# Tuning a helical minibinder against a BrnT toxin

A phenylalanine sits on the last helix of the target, a bacterial BrnT family toxin, with lysines and leucines for neighbors. A 90-residue minibinder was modeled against this site through its third and fourth helices. All structures and binding effects here are computed estimates, untested by experiment.

Target sequence: MKFEWDESKRLSNIRKHGIDFSDVPVVFNGLIVTVEDERFDYGEQRFVTFGLLQGYLVAVVHTESYDYIRIISTRKATKNEQKTYFEQI

Starting binder: GRAVIEYLIEESGVEIGEQLRRYLLEEGEKVVIETPEDALEFFREAYVGYVNKLFASDISDEEFYRRVADAVKFAEAARKIIIAAIRAAQ

Predicted starting complex, target first:
């Protein structure tokens, strides 16, 4: 599994959320919950993956293809999302 | 199932907070855990209950996030042990 991202989005995510996409791939090696993101018609299929990063449960918004995950954004999970995580693992 | 829970806490090597430890042991005393599959079901229900208890608590957001992260770390370690036991039995 390979990971990719838009460099300007990586920098924006550091500024906005304090999380560097280059650290995010490790999340996918842990105990994760993945749901489809159907909030909008993005013109592509998007997912939200919840997992542990650097002492916090995070939400990773991404796409998937056969051999790639493209990271779009990463932020700390909300309290409600943390509750839902345990309901689904 | 208290003994099974104590074993998993010790074998995991994860330092869990006293509140999570006490909660898991108390809930484990209420059920019989005979198989690794029983343990998976127990922990899934126990984690949901623990997080619901944290929701009802008068604790800061930062403390909430910290306690959830500790529970996730333990969940990862315990699940590895339980899954290994399932695979060894096959």
């Amino acid at each position: 599994m390979k990971f990719e991202w838009d460099e300007s989005k990586r920098l924006s995510n550091i500024r906005k959320h304090g999380i560097d996409f280059s650290d995010v791939p490790v999340v996918f090696n842990g105990l994760i919950v993945t749901v489809e993101d159907e909030r909008f018609d993005y013109g592509e299929q998007r997912f939200v993956t919840f997992g542990l990063l650097q002492g916090y449960l995070v939400a990773v918004v991404h796409t998937e293809s056969y051999d790639y995950i493209r990271i779009i954004s990463t932020r700390k999970a909300t309290k409600n999302e943390q509750k839902t995580y345990f309901e689904q693992i | 199932g208290r003994a099974v829970i104590e074993y998993l806490i010790e074998e995991s090597g994860v330092e869990i907070g006293e509140q999570l430890r006490r909660y898991l042991l108390e809930e484990g005393e209420k059920v019989v855990i005979e198989t690794p599959e029983d343990a998976l079901e127990f922990f899934r229900e126990a984690y949901v209950g623990y997080v619901n208890k944290l929701f009802a608590s008068d604790i800061s957001d930062e403390e909430f996030y910290r306690r959830v992260a500790d529970a996730v770390k333990f969940a990862e370690a315990a699940r590895k042990i339980i899954i290994a036991a399932i695979r060894a039995a096959q």

Each mutant was compared with its parent, the best design up to that point. All substitutions were in the binder.

## Asp61→Glu and Ala75→Glu

On helix 4, Asp61 formed a salt bridge with target Lys79, while Ala75 grazed target Leu31 and Ile89. Given two glutamates, the binder was predicted to bind worse, so the parent stayed. No reliable pose emerged, perhaps because position 75 now brought a charge near hydrophobic side chains.

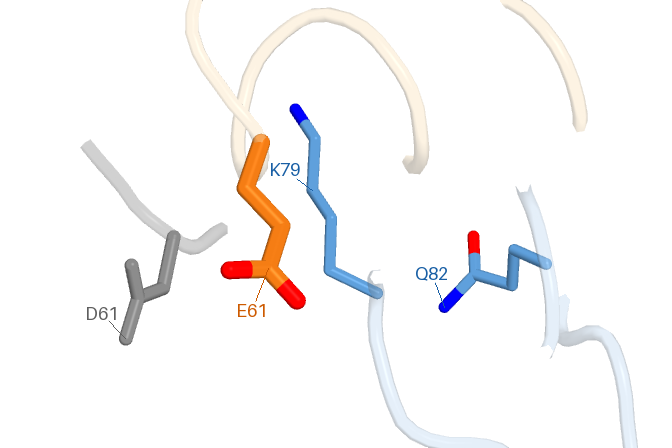
Asp61→Glu beside target Lys79 and Gln82, with the old side chain gray, the new one orange and target residues blue. The close-ups each come from a single predicted structure, whose polar contacts are dashed; some don't hold up in repeat predictions, and the text doesn't count them.

## Val68→Tyr and Val72→Trp

Both helix 4 valines touched target Phe86. Val68 also met target Gln82, and Val72 reached target Leu52, Leu57 and Tyr85. With the aromatics in place, the modeled binder appeared to underperform the parent. Its placement was uncertain, and the rings may have overfilled spaces suited to valine.

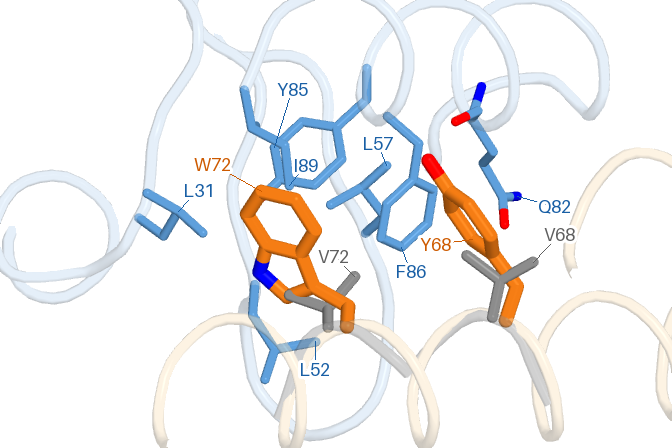
Val68→Tyr and Val72→Trp overlaid on the parent's pose, near target Leu52, Gln82, Tyr85 and Phe86.

## Val48→Lys and Val68→Tyr

Val48, on helix 3, lay against target Phe86 and Glu87, and Val68 against target Gln82 and Phe86. For this mutant, expected binding was weaker than the parent's. It found no convincing pose. Either added charge or added bulk could have disturbed the packing around the target's phenylalanine.

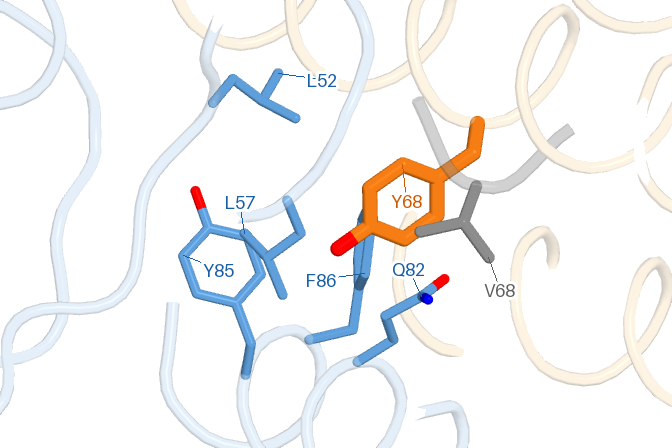
Val68→Tyr near target Gln82, Tyr85 and Phe86.

## Tyr47→Arg and Glu62→Asp

Tyr47, on helix 3, rested on target Phe86 and Ile89, while Glu62, on helix 4, hydrogen-bonded to target Tyr56. Given these substitutions, the binder was predicted to bind worse. The new contacts were unclear, but arginine may have been a poor replacement for a ring on that oily surface.

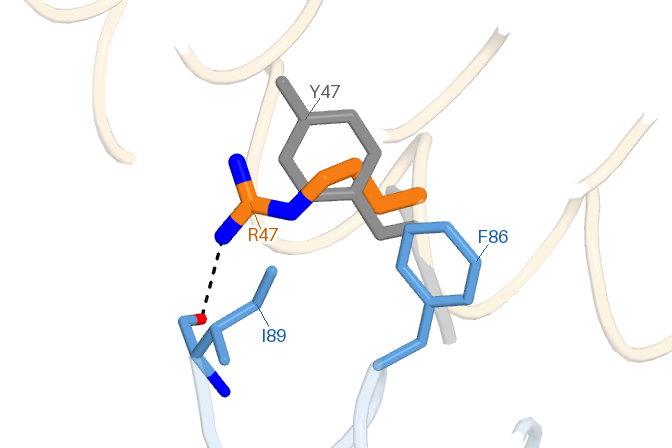
Tyr47→Arg beside target Phe86 and Ile89.

## Glu62→Val and Ala71→Leu

Glu62 supplied the hydrogen bond to target Tyr56, and Ala71, farther along helix 4, touched target Phe86. With both replaced, the binder appeared to match the parent in predicted binding, and the parent was kept.

Val62 made no lasting contact, while Leu71 still met the phenylalanine. The hydrogen bond may have been dispensable, or the two changes may have offset each other.

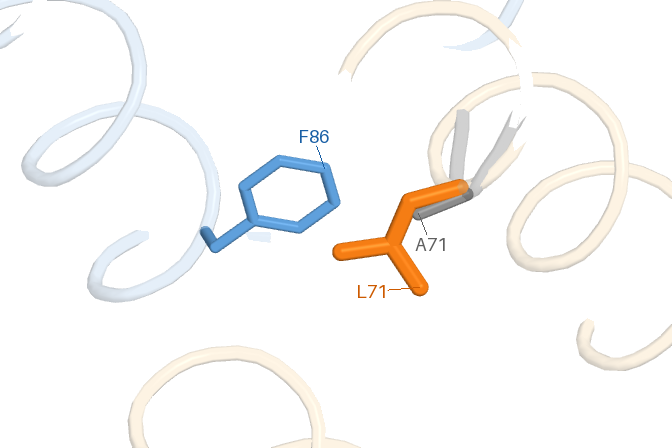
Ala71→Leu against target Phe86.

## Val48→Asn and Phe55→Val

Val48 contacted target Phe86 and Glu87, and Phe55, two turns along helix 3, covered target Lys79, Asn80 and Lys83. Binding was expected to be weaker than the parent's. No dependable complex was modeled. A polar amide and a shortened side chain could each have cost nonpolar packing.

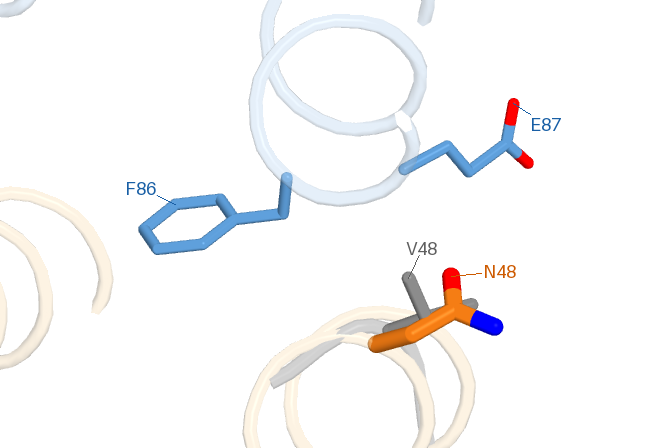
Val48→Asn beside target Phe86 and Glu87.

## Arg44→Ala and Phe64→Tyr

Arg44, on helix 3, only brushed target Phe86 and Ile89, while Phe64, on helix 4, leaned on target Lys79. Given this pair, the binder was predicted to bind worse. Its pose was unresolved, and the old contacts offered no clear explanation.

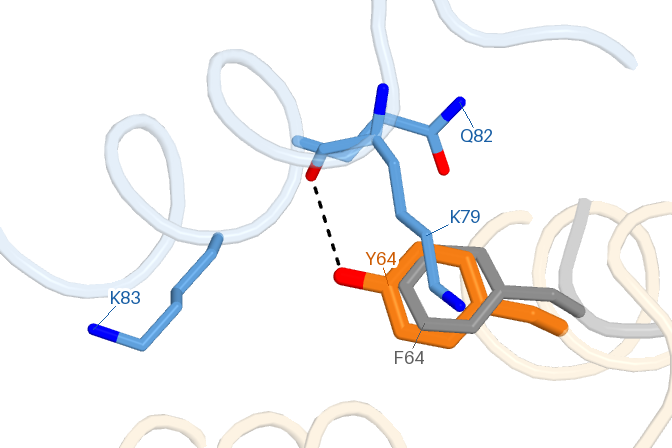
Phe64→Tyr near target Lys79, Gln82 and Lys83.

## Phe55→Met and Lys73→Arg

Phe55 lay across target Lys79, Asn80 and Lys83, and Lys73, on helix 4, touched target Leu52. With methionine and arginine in place, the modeled binder appeared to outbind the starting design by a wide margin and became the new parent.

Met55 kept only the contact with target Lys83, and Arg73 stayed on target Leu52. Flexible methionine may have fitted the lysine's hydrocarbon stem more comfortably, but the contacts explained neither the size of the gain nor which substitution supplied it.

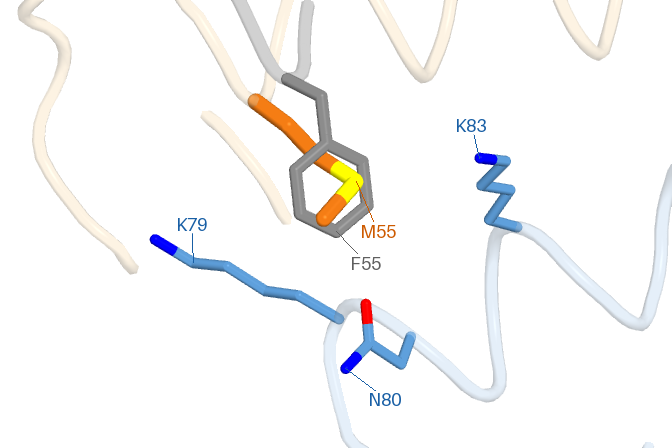
Phe55→Met beside target Lys79, Asn80 and Lys83.

## Met55→Lys and Val72→Ala

Met55 rested on target Lys83, and Val72 nestled among target Leu52, Tyr85 and Phe86. For this mutant, expected binding was far weaker than the parent's. It could not be placed reliably. Lys55 may have been repelled by the target's lysines, and alanine may have left a hydrophobic gap.

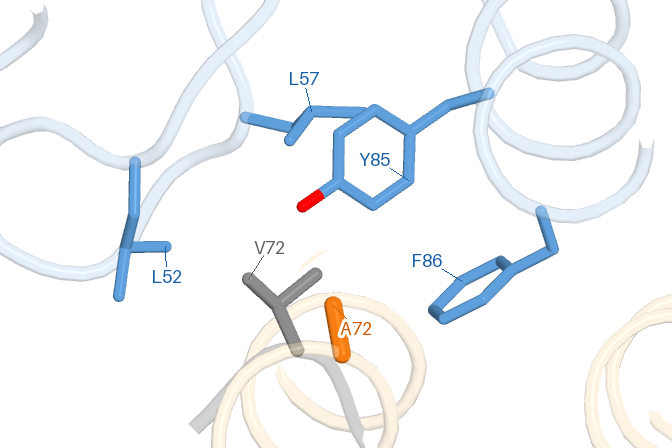
Val72→Ala overlaid on the parent's pose, among target Leu52, Leu57, Tyr85 and Phe86.

## Asn52→Glu and Glu76→Asp

Asn52, on helix 3, touched and hydrogen-bonded to target Lys83. Glu76, on helix 4, lay against target Leu31 and hydrogen-bonded to its backbone. Given both substitutions, the binder was predicted to bind better, and both were carried forward.

Glu52 made a salt bridge with target Lys83, while Asp76 kept its packing but lost the hydrogen bond. Elsewhere, binder Glu62 gained a salt bridge with target Lys76. Better charge pairing was a plausible cause.

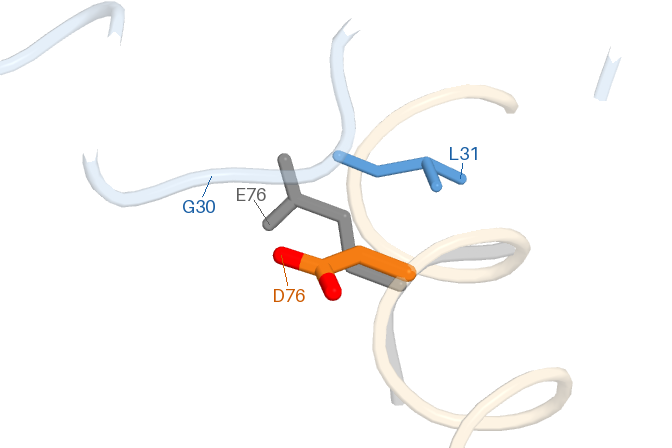
Glu76→Asp beside target Gly30 and Leu31.

## Glu52→Tyr and Phe64→Trp

Glu52 paired with target Lys83, and Phe64 touched target Lys79 and Gln82. With the larger residues in place, the modeled binder appeared to fall far short of the parent.

Tyr52 kept its contact but lost the salt bridge, while Trp64 added a hydrogen bond to target Gln82. Binder Val48 left target Phe86, and binder Glu62 lost its links to target Tyr56 and Lys76. These losses probably outweighed the new bond.

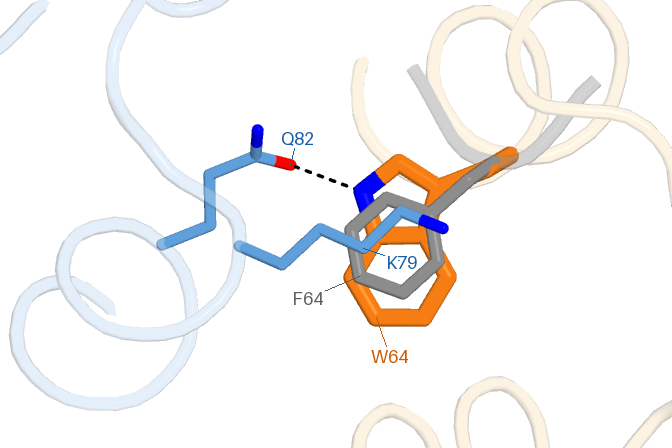
Phe64→Trp beside target Lys79 and Gln82.

## Val68→Glu and Arg79→Lys

Val68 sat against target Gln82 and Phe86, and the binder's Arg79, later in helix 4, against target Leu31. Binding was expected to be much weaker than the parent's. No trustworthy pose emerged. Burying a carboxylate beside the phenylalanine seemed a likelier cause than the conservative lysine swap.

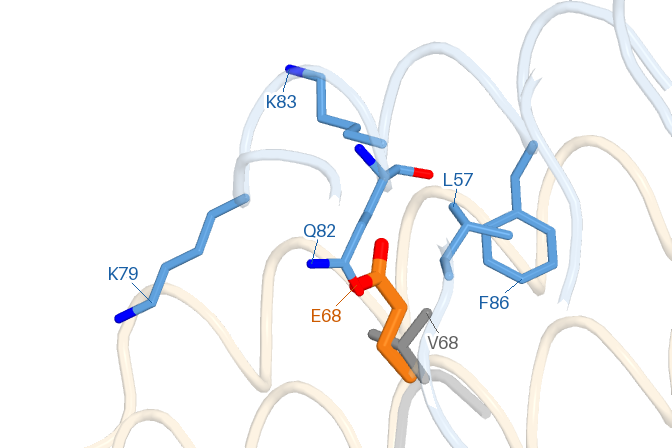
Val68→Glu overlaid on the parent's pose, near target Gln82, Lys83 and Phe86.

## Ala69→Gln and Ala75→Phe

On helix 4, Ala69 sat against target Gly55, and Ala75 skimmed target Leu31, Phe86 and Ile89. Given these larger side chains, the binder was predicted to bind far worse. Its position became uncertain, suggesting too little room at one or both sites.

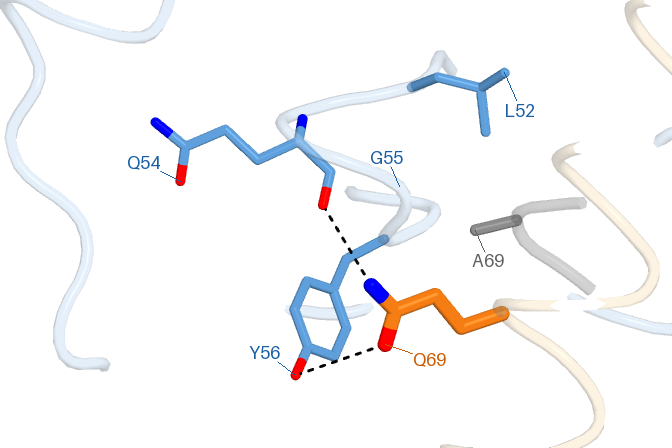
Ala69→Gln near target Leu52, Gln54, Gly55 and Tyr56.

## Val48→Lys and Tyr65→Phe

Val48 touched target Lys83, Phe86 and Glu87, while Tyr65, on helix 4, met target Tyr56 and Gln82. With both changed, the modeled binder appeared to underperform the parent badly.

Phe65 kept the same partners, but Lys48 retained only target Glu87. Binder Glu62 also lost target Lys76, and binder Phe64 lost target Gln82. Reduced hydrophobic cover at position 48 would fit all the mutants there, though none isolated it.

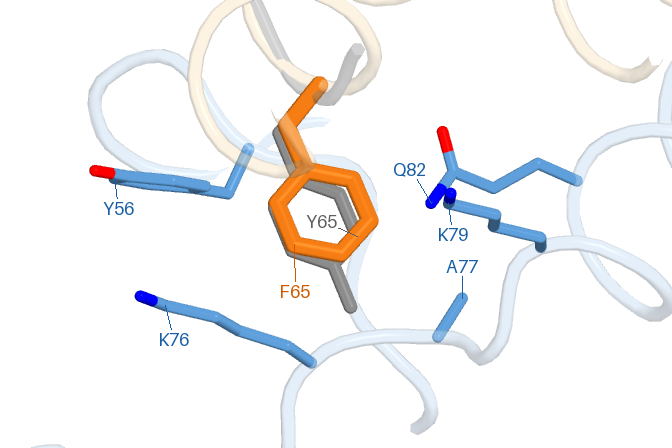
Tyr65→Phe near target Tyr56, Lys76 and Gln82.

## Met55→Thr and Val72→Ile

Met55 lay on target Lys83, and Val72 among target Leu52, Leu57, Tyr85 and Phe86. For this mutant, expected binding was far weaker than the parent's.

Ile72 kept those neighbors, but Thr55 had no stable contact. Binder Asp61 gained packing against target Lys79, while binder Glu62 lost its bridge to target Lys76. Threonine was probably too short, although crowding by isoleucine remained possible.

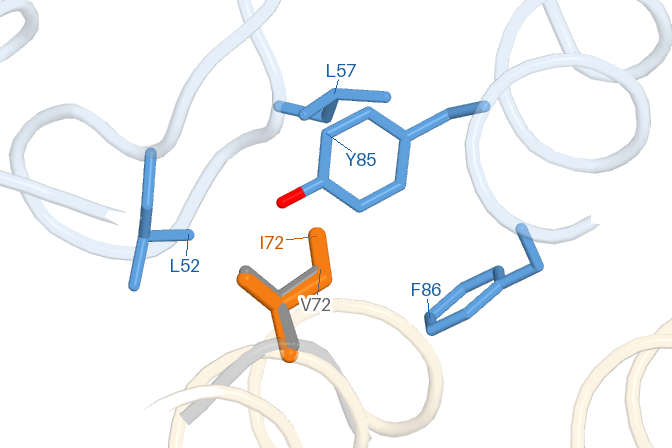
Val72→Ile among target Leu52, Leu57, Tyr85 and Phe86.

## Glu15→Asp and Phe43→Leu

Neither Glu15, in a loop, nor Phe43, on helix 3, consistently touched the target. Given these substitutions, the binder was predicted to bind better, and it became the parent.

The new residues made no lasting contact either. Binder Met55 gained packing against target Lys79, and binder Glu62 lost its bridge to target Lys76, so that bridge seemed dispensable. A shift within the binder's fold may have helped, but the contacts left the cause open.

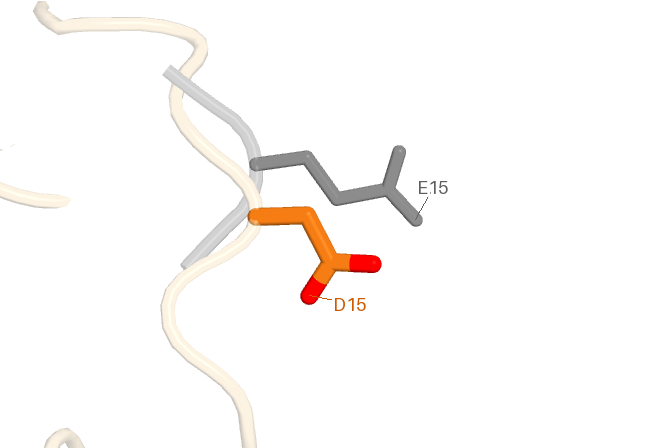
Glu15→Asp, with no target residue close enough to draw.

## What this target wants

That last mutant was the best overall, with predicted binding far better than the start's. It carried Glu15→Asp, Phe43→Leu, Asn52→Glu, Phe55→Met, Lys73→Arg and Glu76→Asp.

Final binder: GRAVIEYLIEESGVDIGEQLRRYLLEEGEKVVIETPEDALEFLREAYVGYVEKLMASDISDEEFYRRVADAVRFADAARKIIIAAIRAAQ

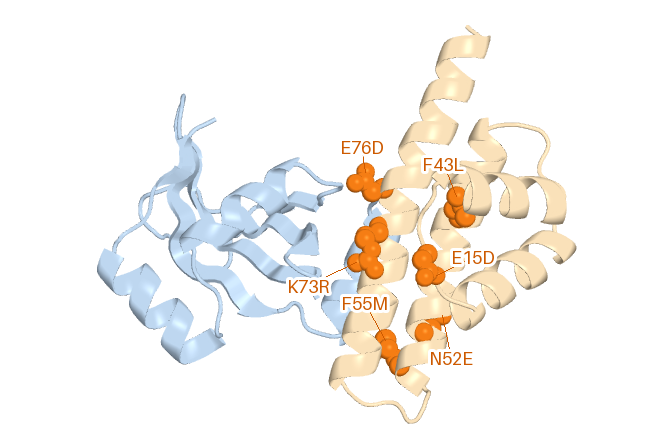
The final complex, with the target pale blue, the binder pale orange and side chains that differ from the start as orange spheres.

The predictions favored a hydrophobic collar around target Phe86, built from binder Tyr47, Val48, Val51, Val68, Ala71 and Val72. Beside it, they favored acids at binder positions 52 and 61 to pair with target Lys83 and Lys79, and a long, flexible methionine at 55 lying against both lysines. Binder Phe64 and Tyr65 flanked target Gln82, Arg73 met target Leu52, and Asp76 and Arg79 covered target Leu31.

Because substitutions came in pairs, lessons for single positions remain inferences. The predictions argued against charged or strongly polar replacements at binder positions 47, 48 and 68, short or charged residues at 55, resizing Val72, and added bulk at 64, 68, 69 or 75. Within the collar, only position 71 accepted a larger side chain without a predicted loss.